Target, a cupin from Amycolatopsis: AAMSVGFARYGKGEKNPWKMTYDEALVITSGTFTVEGPSGSVTARAGEVIYLRSGTEVVYAADEDTELVYVTYPHWLAATESSVEAHRLGDFHEA

Starting binder, a 124-residue nanobody: EVQLVESGGGLVRAGGSLRLSCAASLRTSEFSIARFGWFRQDPGKEREFVAAILWSSGFTSYPDSVKGRFTISKDNARNAVYLQMNNLKPEDTAVYYCAVDLSGSGAGGSYAYWGQGTQVTVSS

Computed backbone of the complex, before any changes:
């Protein structure tokens, strides 16, 4: 299985709930980003990394305008297609 | 092809209200993963996030600057997203854009598709 790598941008105050079907590292390149989870929240600024394990239900939240790189294993599309979350898929778009 | 068309902008006095509409031409599969946003921009300034809605769940988010005054909503039957703007202030003056992210990834992507914008002017 291959990894996936992509870019994301969030506006200050924007949130995106998601259920992890893959492991994920978020490398914050600009701004301040928080991941809210069942065990609490993790906040990272530029130059810091957040790691998320498969099976976790999270809310991605931008405390400031944020840019980040995400890295997943396995590929987020393949992992999602083989899970109960497959209904959330549409056309695939890679950065 | 993906198209977003805004309408509803105009001139309004401070304290007034406007409702913006965004008609979206997307395939059904694209709506299921769509993250819609409203943004605004004055000449010479950075584009500012104003509101977002996840089409499937209806989940909404806002920055503090507009929270409690602006409401984003959707209409499944009309394939439209709306921005209700109440208690408008002169600093809300901007061109407002509808945008959509169709990446489908959990961490999100970039808003790749944008409308032409609609001018909102709030006079004091």
């Amino acid at each position: 299985a291959a990894m996936s790598v992509g870019f994301a941008r969030y506006g200050k105050g924007e949130k995106n709930p998601w259920k992890m079907t893959y492991d994920e590292a978020l490398v914050i390149t600009s701004g301040t980003f928080t991941v809210e989870g069942p065990s609490g929240s993790v906040t990272a600024r530029a130059g810091e990394v957040i790691y998320l394990r498969s099976g976790t239900e999270v809310v991605y939240a931008a405390d400031e305008d944020t840019e980040l790189v995400y890295v997943t294993y396995p590929h987020w599309l393949a992992a999602t297609e083989s899970s109960v979350e497959a209904h959330r898929l549409g056309d695939f778009h890679e950065a | 092809e993906v198209q977003l068309v805004e309408s509803g902008g105009g001139l309004v006095r401070a304290g007034g209200s406007l409702r913006l509409s965004c008609a979206a031409s997307l395939r059904t599969s694209e709506f299921s993963i769509a993250r819609f946003g409203w943004f605004r921009q004055d000449p010479g300034k950075e584009r500012e996030f104003v509101a977002a809605i996840l089409w499937s769940s209806g989940f909404t988010s806002y920055p503090d600057s507009v929270k409690g005054r602006f409401t984003i909503s959707k209409d499944n039957a009309r394939n439209a997203v709306y921005l209700q703007m109440n208690n408008l202030k002169p600093e809300d003056t901007a061109v407002y854009y509808c945008a959509v992210d169709l990446s489908g990834s959990g961490a999100g992507g970039s808003y790749a598709y944008w409308g032409q914008g609609t001018q909102v002017t709030v006079s004091s």

The site lies mainly on the target's strands and loops from F7 to W18, together with nearby aromatic residues including Y22, Y60, Y70 and the helical W76. The nanobody meets it with all three CDR loops and framework residue F49. Numbering is sequential along each chain and follows no antibody scheme.

Every structure here, and every gain, loss or neutral effect, is a computational estimate rather than a measurement. Each trial modifies the working design, the best so far, and only changes that improve on it are carried forward.

## Trial 1: positions 52 and 105

The changes are A to E at position 52 in CDR2 and S to T at position 105 in CDR3. A52 rests against target E14, and S105 against target W76. The predicted outcome for engagement of the target is a large loss, with no reliable pose. A new carboxylate beside E14 may be repelled, although the threonine could also contribute.

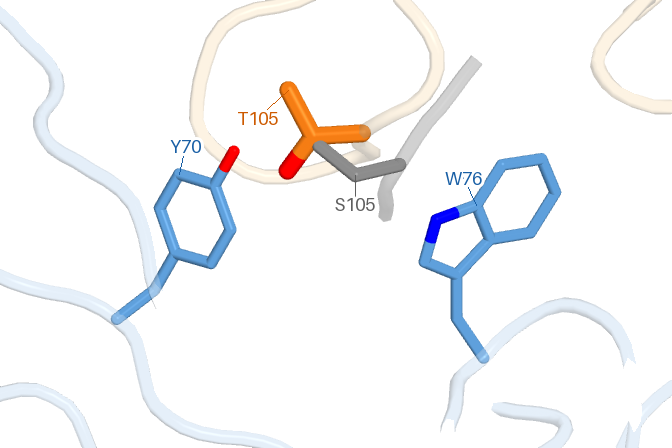
S to T at position 105 near target Y70 and W76, with the old side chain gray, the new one orange and target residues blue. Each close-up shows one of several predicted models, with close polar atoms joined by dashes; the text goes by what most predictions agree on, which may be fewer bonds.

## Trial 2: position 102

The change is L to N at position 102 in CDR3, where leucine makes no steady target contact. This variant is predicted to bind more avidly than the working design, and replaces it. N102 also lacks a steady partner, but the pose shifts and binder L54 now packs against target N16. The contacts do not explain the gain, which may be indirect.

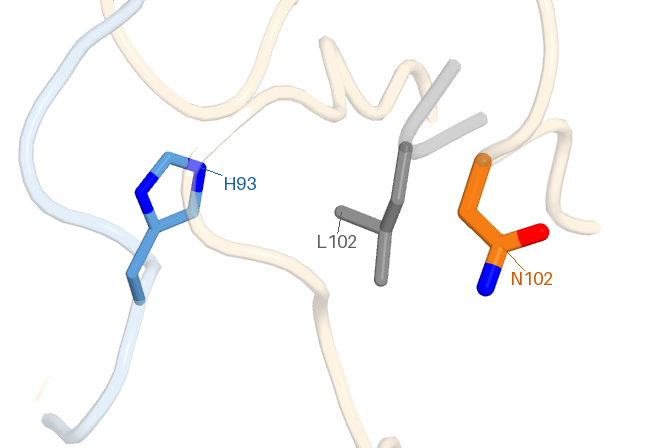
L to N at position 102, with target H93.

## Trial 3: position 35

The change is R to E at position 35 in CDR1. R35 forms a salt bridge with target E14 and a hydrogen bond to the backbone of target R9. Computationally, the variant compares very unfavorably with the working design, and no dependable pose emerges. Glutamate probably forfeits both interactions while bringing like charges together.

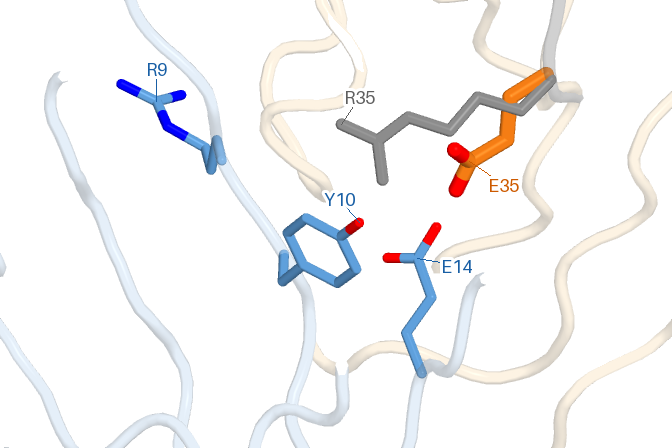
R to E at position 35, overlaid on the earlier pose, with target R9, Y10 and E14.

## Trial 4: positions 31 and 106

The changes are F to Y at position 31 in CDR1 and G to K at position 106 in CDR3. F31 has no steady target contact, while the G106 backbone hydrogen-bonds to target N16. The predicted effect on engagement is a large loss, and the binder cannot be placed with confidence. A long side chain at 106 may crowd the loop, but the changes are not separated.

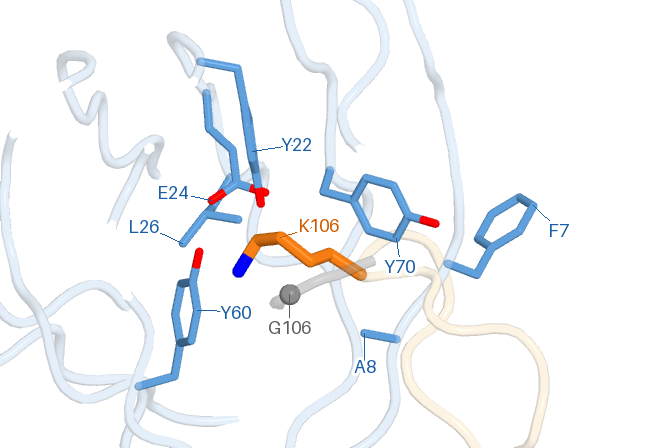
G to K at position 106, overlaid on the earlier pose, with target residues including Y22, E24 and Y70.

## Trial 5: positions 33 and 111

The changes are I to V at position 33 in CDR1 and Y to K at position 111 in CDR3. Binder I33 touches target W76, and Y111 both packs against and hydrogen-bonds to target E14. The variant is expected to bind far less avidly than the working design, and has no reliable pose. Lysine complements the charge of E14 but may be a poor substitute for the ring, and valine may fall short of W76.

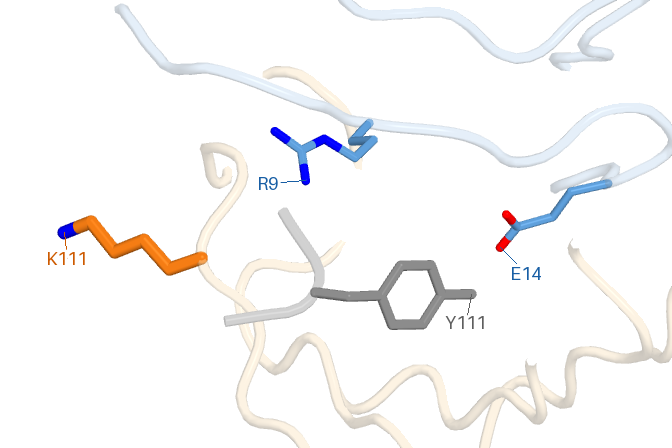
Y to K at position 111, overlaid on the earlier pose, with target R9 and E14.

## Trial 6: positions 54 and 55

The changes, both in CDR2, are L to N at position 54 and W to F at position 55. L54 lies against target N16, and W55 has no steady target partner. Computationally, the variant binds much less favorably than the working design. N54 hydrogen-bonds to N16, and F55 remains out of steady contact. The new bond may not repay the lost nonpolar packing, or the tryptophan may support the loop's shape.

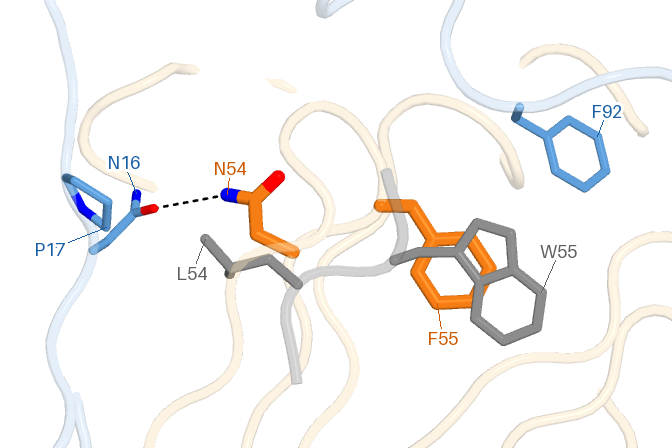
L to N at position 54 and W to F at position 55, with target N16, P17 and F92.

## Trial 7: positions 54 and 61

The changes are L to N at position 54 and S to Q at position 61, both in CDR2. L54 touches target N16, while S61 sits against target E14 and K15 and hydrogen-bonds to the K15 backbone. The modelled outcome is a large loss of engagement, without a credible pose. Glutamine may be too long for this close approach, although N54, shared with trial 6, could be responsible.

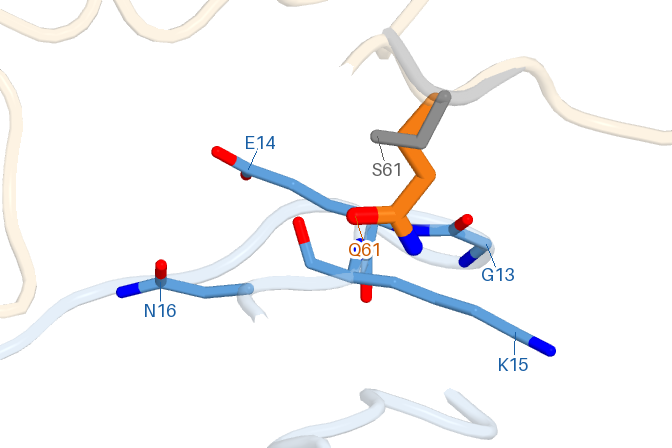
S to Q at position 61, overlaid on the earlier pose, with target G13 through N16.

## Trial 8: positions 35 and 109

The changes are R to E at position 35 and G to L at position 109 in CDR3. R35 bonds to target E14 and the R9 backbone, and G109 shares a backbone-to-backbone hydrogen bond with R9. The variant is predicted to bind far less avidly than the working design, with no settled pose. E35 alone has this effect in trial 3, so little can be inferred about L109.

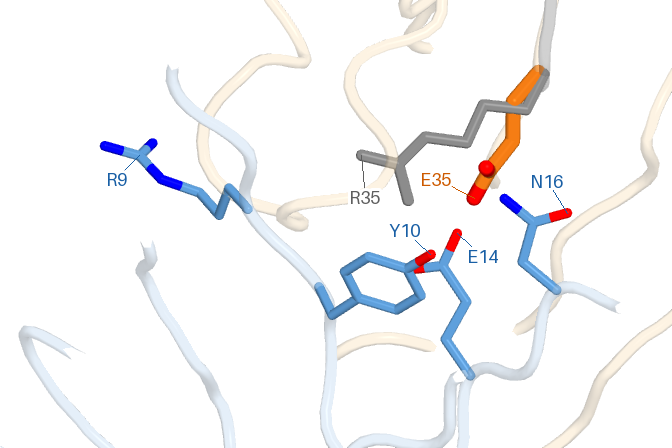
R to E at position 35, overlaid on the earlier pose, with target R9, Y10, E14 and N16.

## Trial 9: positions 61 and 107

The changes are S to T at position 61 and A to G at position 107 in CDR3. S61 contacts target E14 and K15, while A107 packs against target Y60 and Y70 and hydrogen-bonds through its backbone to Y10. In the computation, the variant compares very poorly with the working design and finds no reliable pose. Glycine removes nonpolar packing and threonine adds a branch at a close contact, either of which could be costly.

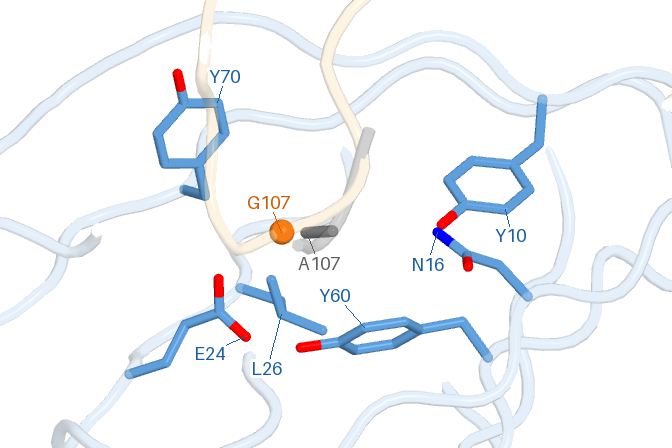
A to G at position 107, with target residues including Y10, Y60 and Y70.

## Trial 10: positions 110 and 111

The changes, both in CDR3, are S to R at position 110 and Y to I at position 111. S110 grazes target F7, A8 and R9, and Y111 engages target E14. The predicted result is a large loss of engagement, and placement becomes uncertain. Isoleucine cannot supply the tyrosine's hydrogen bond, and arginine may be repelled by R9.

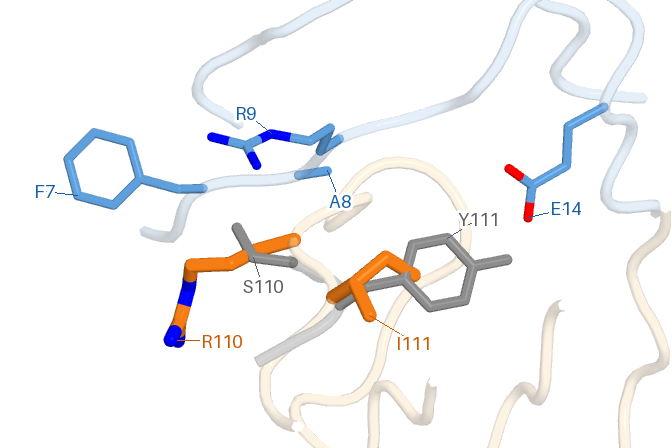
S to R at position 110 and Y to I at position 111, overlaid on the earlier pose, with target F7, A8, R9 and E14.

## Trial 11: positions 35 and 110

The changes are R to K at position 35 and S to D at position 110. R35 links target E14 and the R9 backbone, while S110 brushes target F7 to R9. The variant is expected to bind much less avidly than the working design. In a shifted pose, K35 lies against target N16 and P17, D110 only grazes R9, and binder F49, A52 and L54 change partners. Positive charge alone may not replace arginine's branched hydrogen-bonding group, although D110 could share the blame.

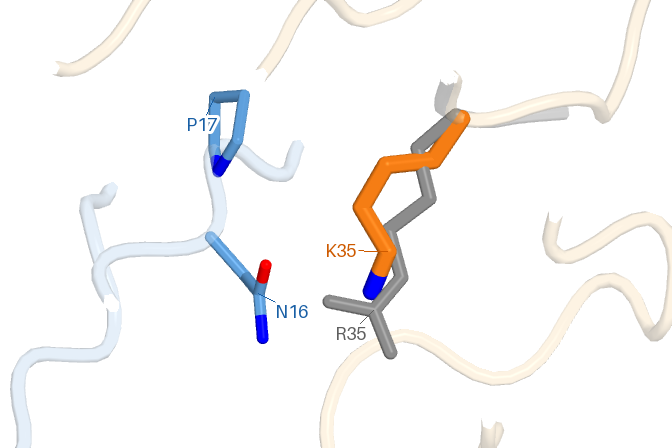
R to K at position 35, with the old binder overlaid on the new pose, near target N16 and P17.

## Trial 12: positions 105 and 110

The changes are S to P at position 105 and S to G at position 110. S105 packs against target Y70 and W76, with a backbone hydrogen bond to Y70, and S110 lightly touches target F7 to R9. Computationally, the variant binds comparably to the working design, which is retained. P105 keeps the packing without the bond, and G110 stays peripheral. Binder S32, A34 and W55 gain contacts with target H93, F92 and D91, respectively, perhaps offsetting the lost bond.

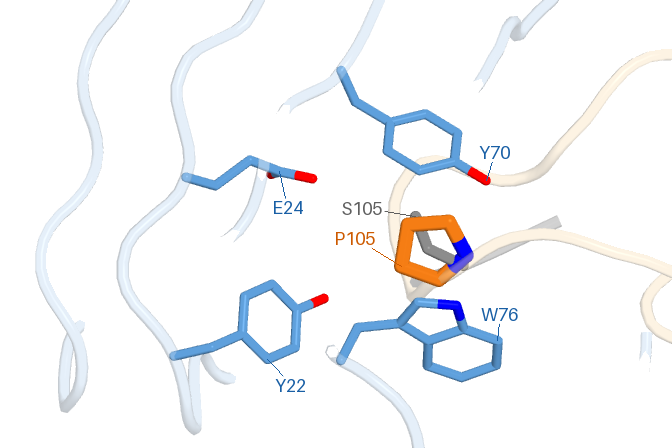
S to P at position 105, with target Y22, E24, Y70 and W76.

## Trial 13: positions 103 and 107

The changes, both in CDR3, are S to V at position 103 and A to I at position 107. S103 skims target Y70, while A107 touches target Y60 and Y70 and bonds to Y10. The predicted outcome for engagement is an improvement, and both changes enter the working design.

V103 has no steady contact. I107 packs among target Y10, L26, F33, Y60, L68 and Y70, its backbone bonding to Y10 and N16, and binder R35 gains packing against Y10. Filling this hydrophobic pocket is a plausible explanation, though neither change is isolated.

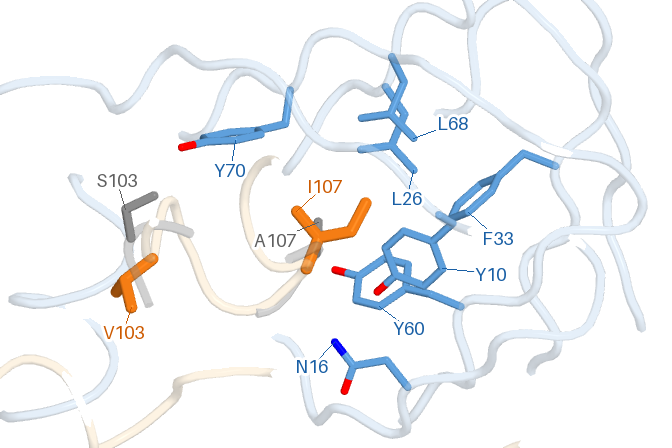
A to I at position 107 and S to V at position 103, with target residues including Y10, L26, F33 and L68.

## Trial 14: positions 59 and 106

The changes are F to L at position 59 in CDR2 and G to L at position 106. F59 covers target K15 and P17, and the G106 backbone bonds to target N16. The variant is predicted to bind far less avidly than the working design, with no trustworthy pose. Losing a flat ring against proline and adding bulk at 106 are both possible causes.

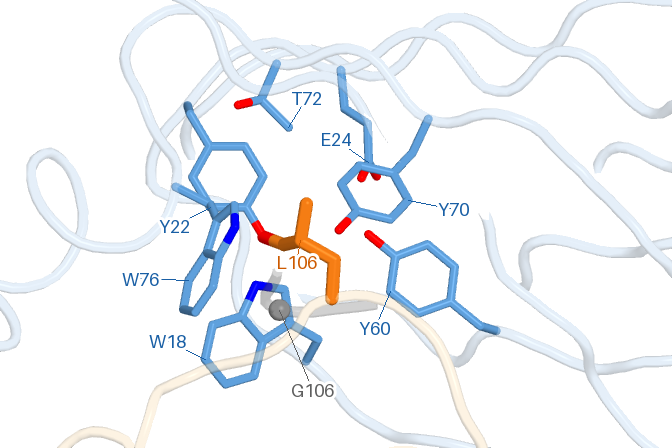
G to L at position 106, with target residues including W18, Y22 and Y70.

## Trial 15: position 107

The change is I to M at position 107, where isoleucine occupies the target pocket around L26, F33 and L68. Computationally, the variant binds about as well as the working design, so isoleucine stays. M107 preserves the packing partners and backbone bonds and also reaches target A8. The pocket appears to accept either hydrophobic shape.

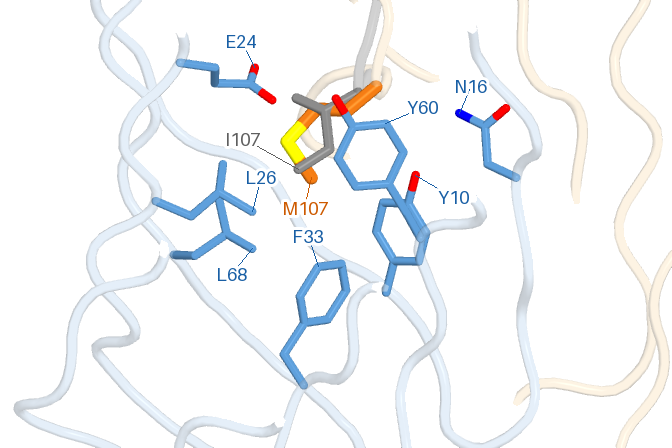
I to M at position 107, with target residues including Y10, L26, F33 and Y60.

## Trial 16: positions 103 and 110

The changes are V back to S at position 103 and S to I at position 110. V103 has no steady target partner, and S110 grazes target F7 to R9. The modelled effect on engagement is an improvement, and the variant becomes the working design. S103 brushes target W76, while I110 packs against R9. Isoleucine may cover the nonpolar stem of that arginine, although the restored serine could also help.

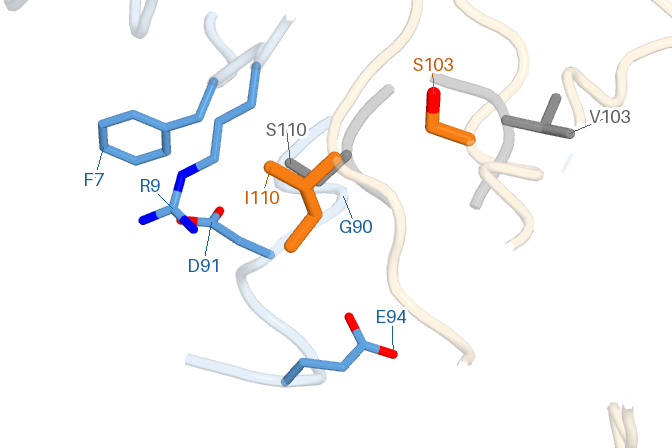
S to I at position 110 and V to S at position 103, with the old binder overlaid on the new pose, near target residues including F7 and R9.

## Trial 17: positions 61 and 113

The changes are S to L at position 61 and Y to N at position 113 in CDR3. S61 contacts target E14 and bonds to the K15 backbone, while Y113 has no steady target contact. The variant is expected to bind much less avidly than the working design. In a different pose, L61 touches target K15 and V59 without the hydrogen bond, and N113 has no steady partner. As in trials 7 and 9, a small polar residue may fit best at 61, but a second change clouds each comparison.

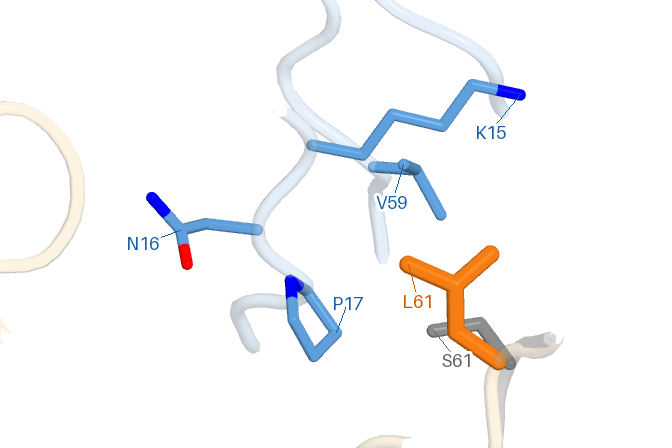
S to L at position 61, with the old binder overlaid on the new pose, near target K15, N16, P17 and V59.

## Trial 18: position 106

The change is G to Y at position 106, whose backbone hydrogen-bonds to target N16 and Y22. Computationally, the variant binds less favorably than the working design. Y106 keeps the N16 bond, packs against target W18, Y22, E24, Y60 and Y70, and hydrogen-bonds to E24. However, the pose shifts, binder R35 loses its packing on Y10, and binder S105 loses its packing on Y70 and W76. The ring seems to gain contacts at the expense of the surrounding fit.

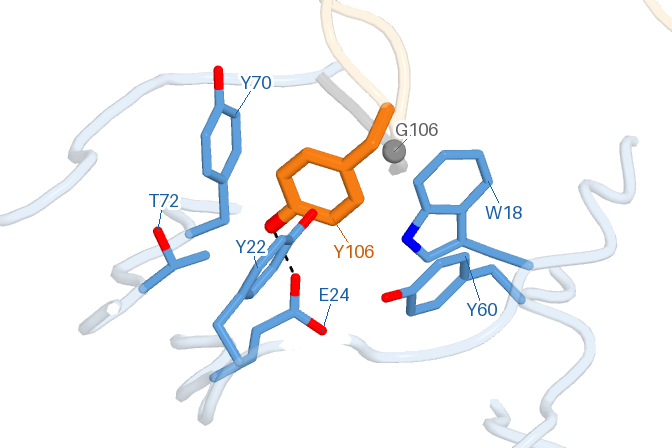
G to Y at position 106, with target residues including W18, Y22, E24 and Y70.

## Final design and target preferences

The best design comes from trial 16 and carries L to N at position 102, A to I at position 107 and S to I at position 110. It has a confidently modelled interface and is predicted to bind far better than the starting nanobody.

Final sequence: EVQLVESGGGLVRAGGSLRLSCAASLRTSEFSIARFGWFRQDPGKEREFVAAILWSSGFTSYPDSVKGRFTISKDNARNAVYLQMNNLKPEDTAVYYCAVDNSGSGIGGIYAYWGQGTQVTVSS

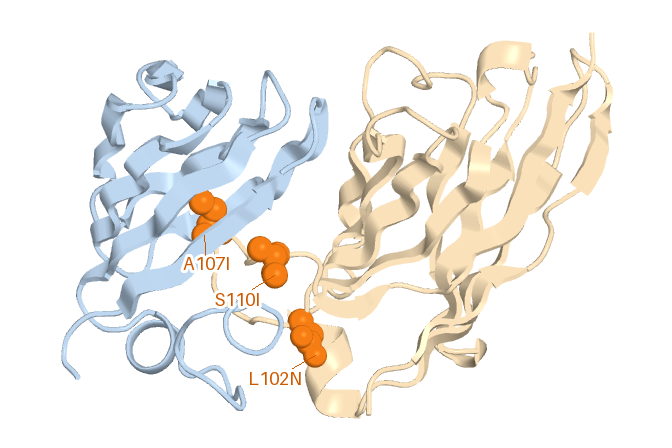
The final complex, with the target pale blue, the binder pale orange and side chains that differ from the start as orange spheres.

The predictions favor a polar anchor beside a filled hydrophobic pocket. Binder R35 and Y111 engage target E14, with F49 and A52 packed alongside, while L54, F59 and the small, polar S61 cover target E14 to P17. In CDR3, they favor isoleucine or methionine at 107 for the pocket lined by target Y10, L26, F33, Y60, L68 and Y70, and glycine at 106 for a close backbone approach. Binder G109 bonds to the target R9 backbone, isoleucine at 110 appears to suit the R9 side chain, and S105 rests on target Y70 and W76. Asparagine at 102 is favored despite making no steady contact.

The predictions argue most directly against glutamate at 35 and tyrosine at 106. Paired changes also suggest avoiding other bulky residues at 106, acid at 52, larger side chains at 61, and loss of the nonpolar or aromatic side chains at 54, 59, 107 and 111.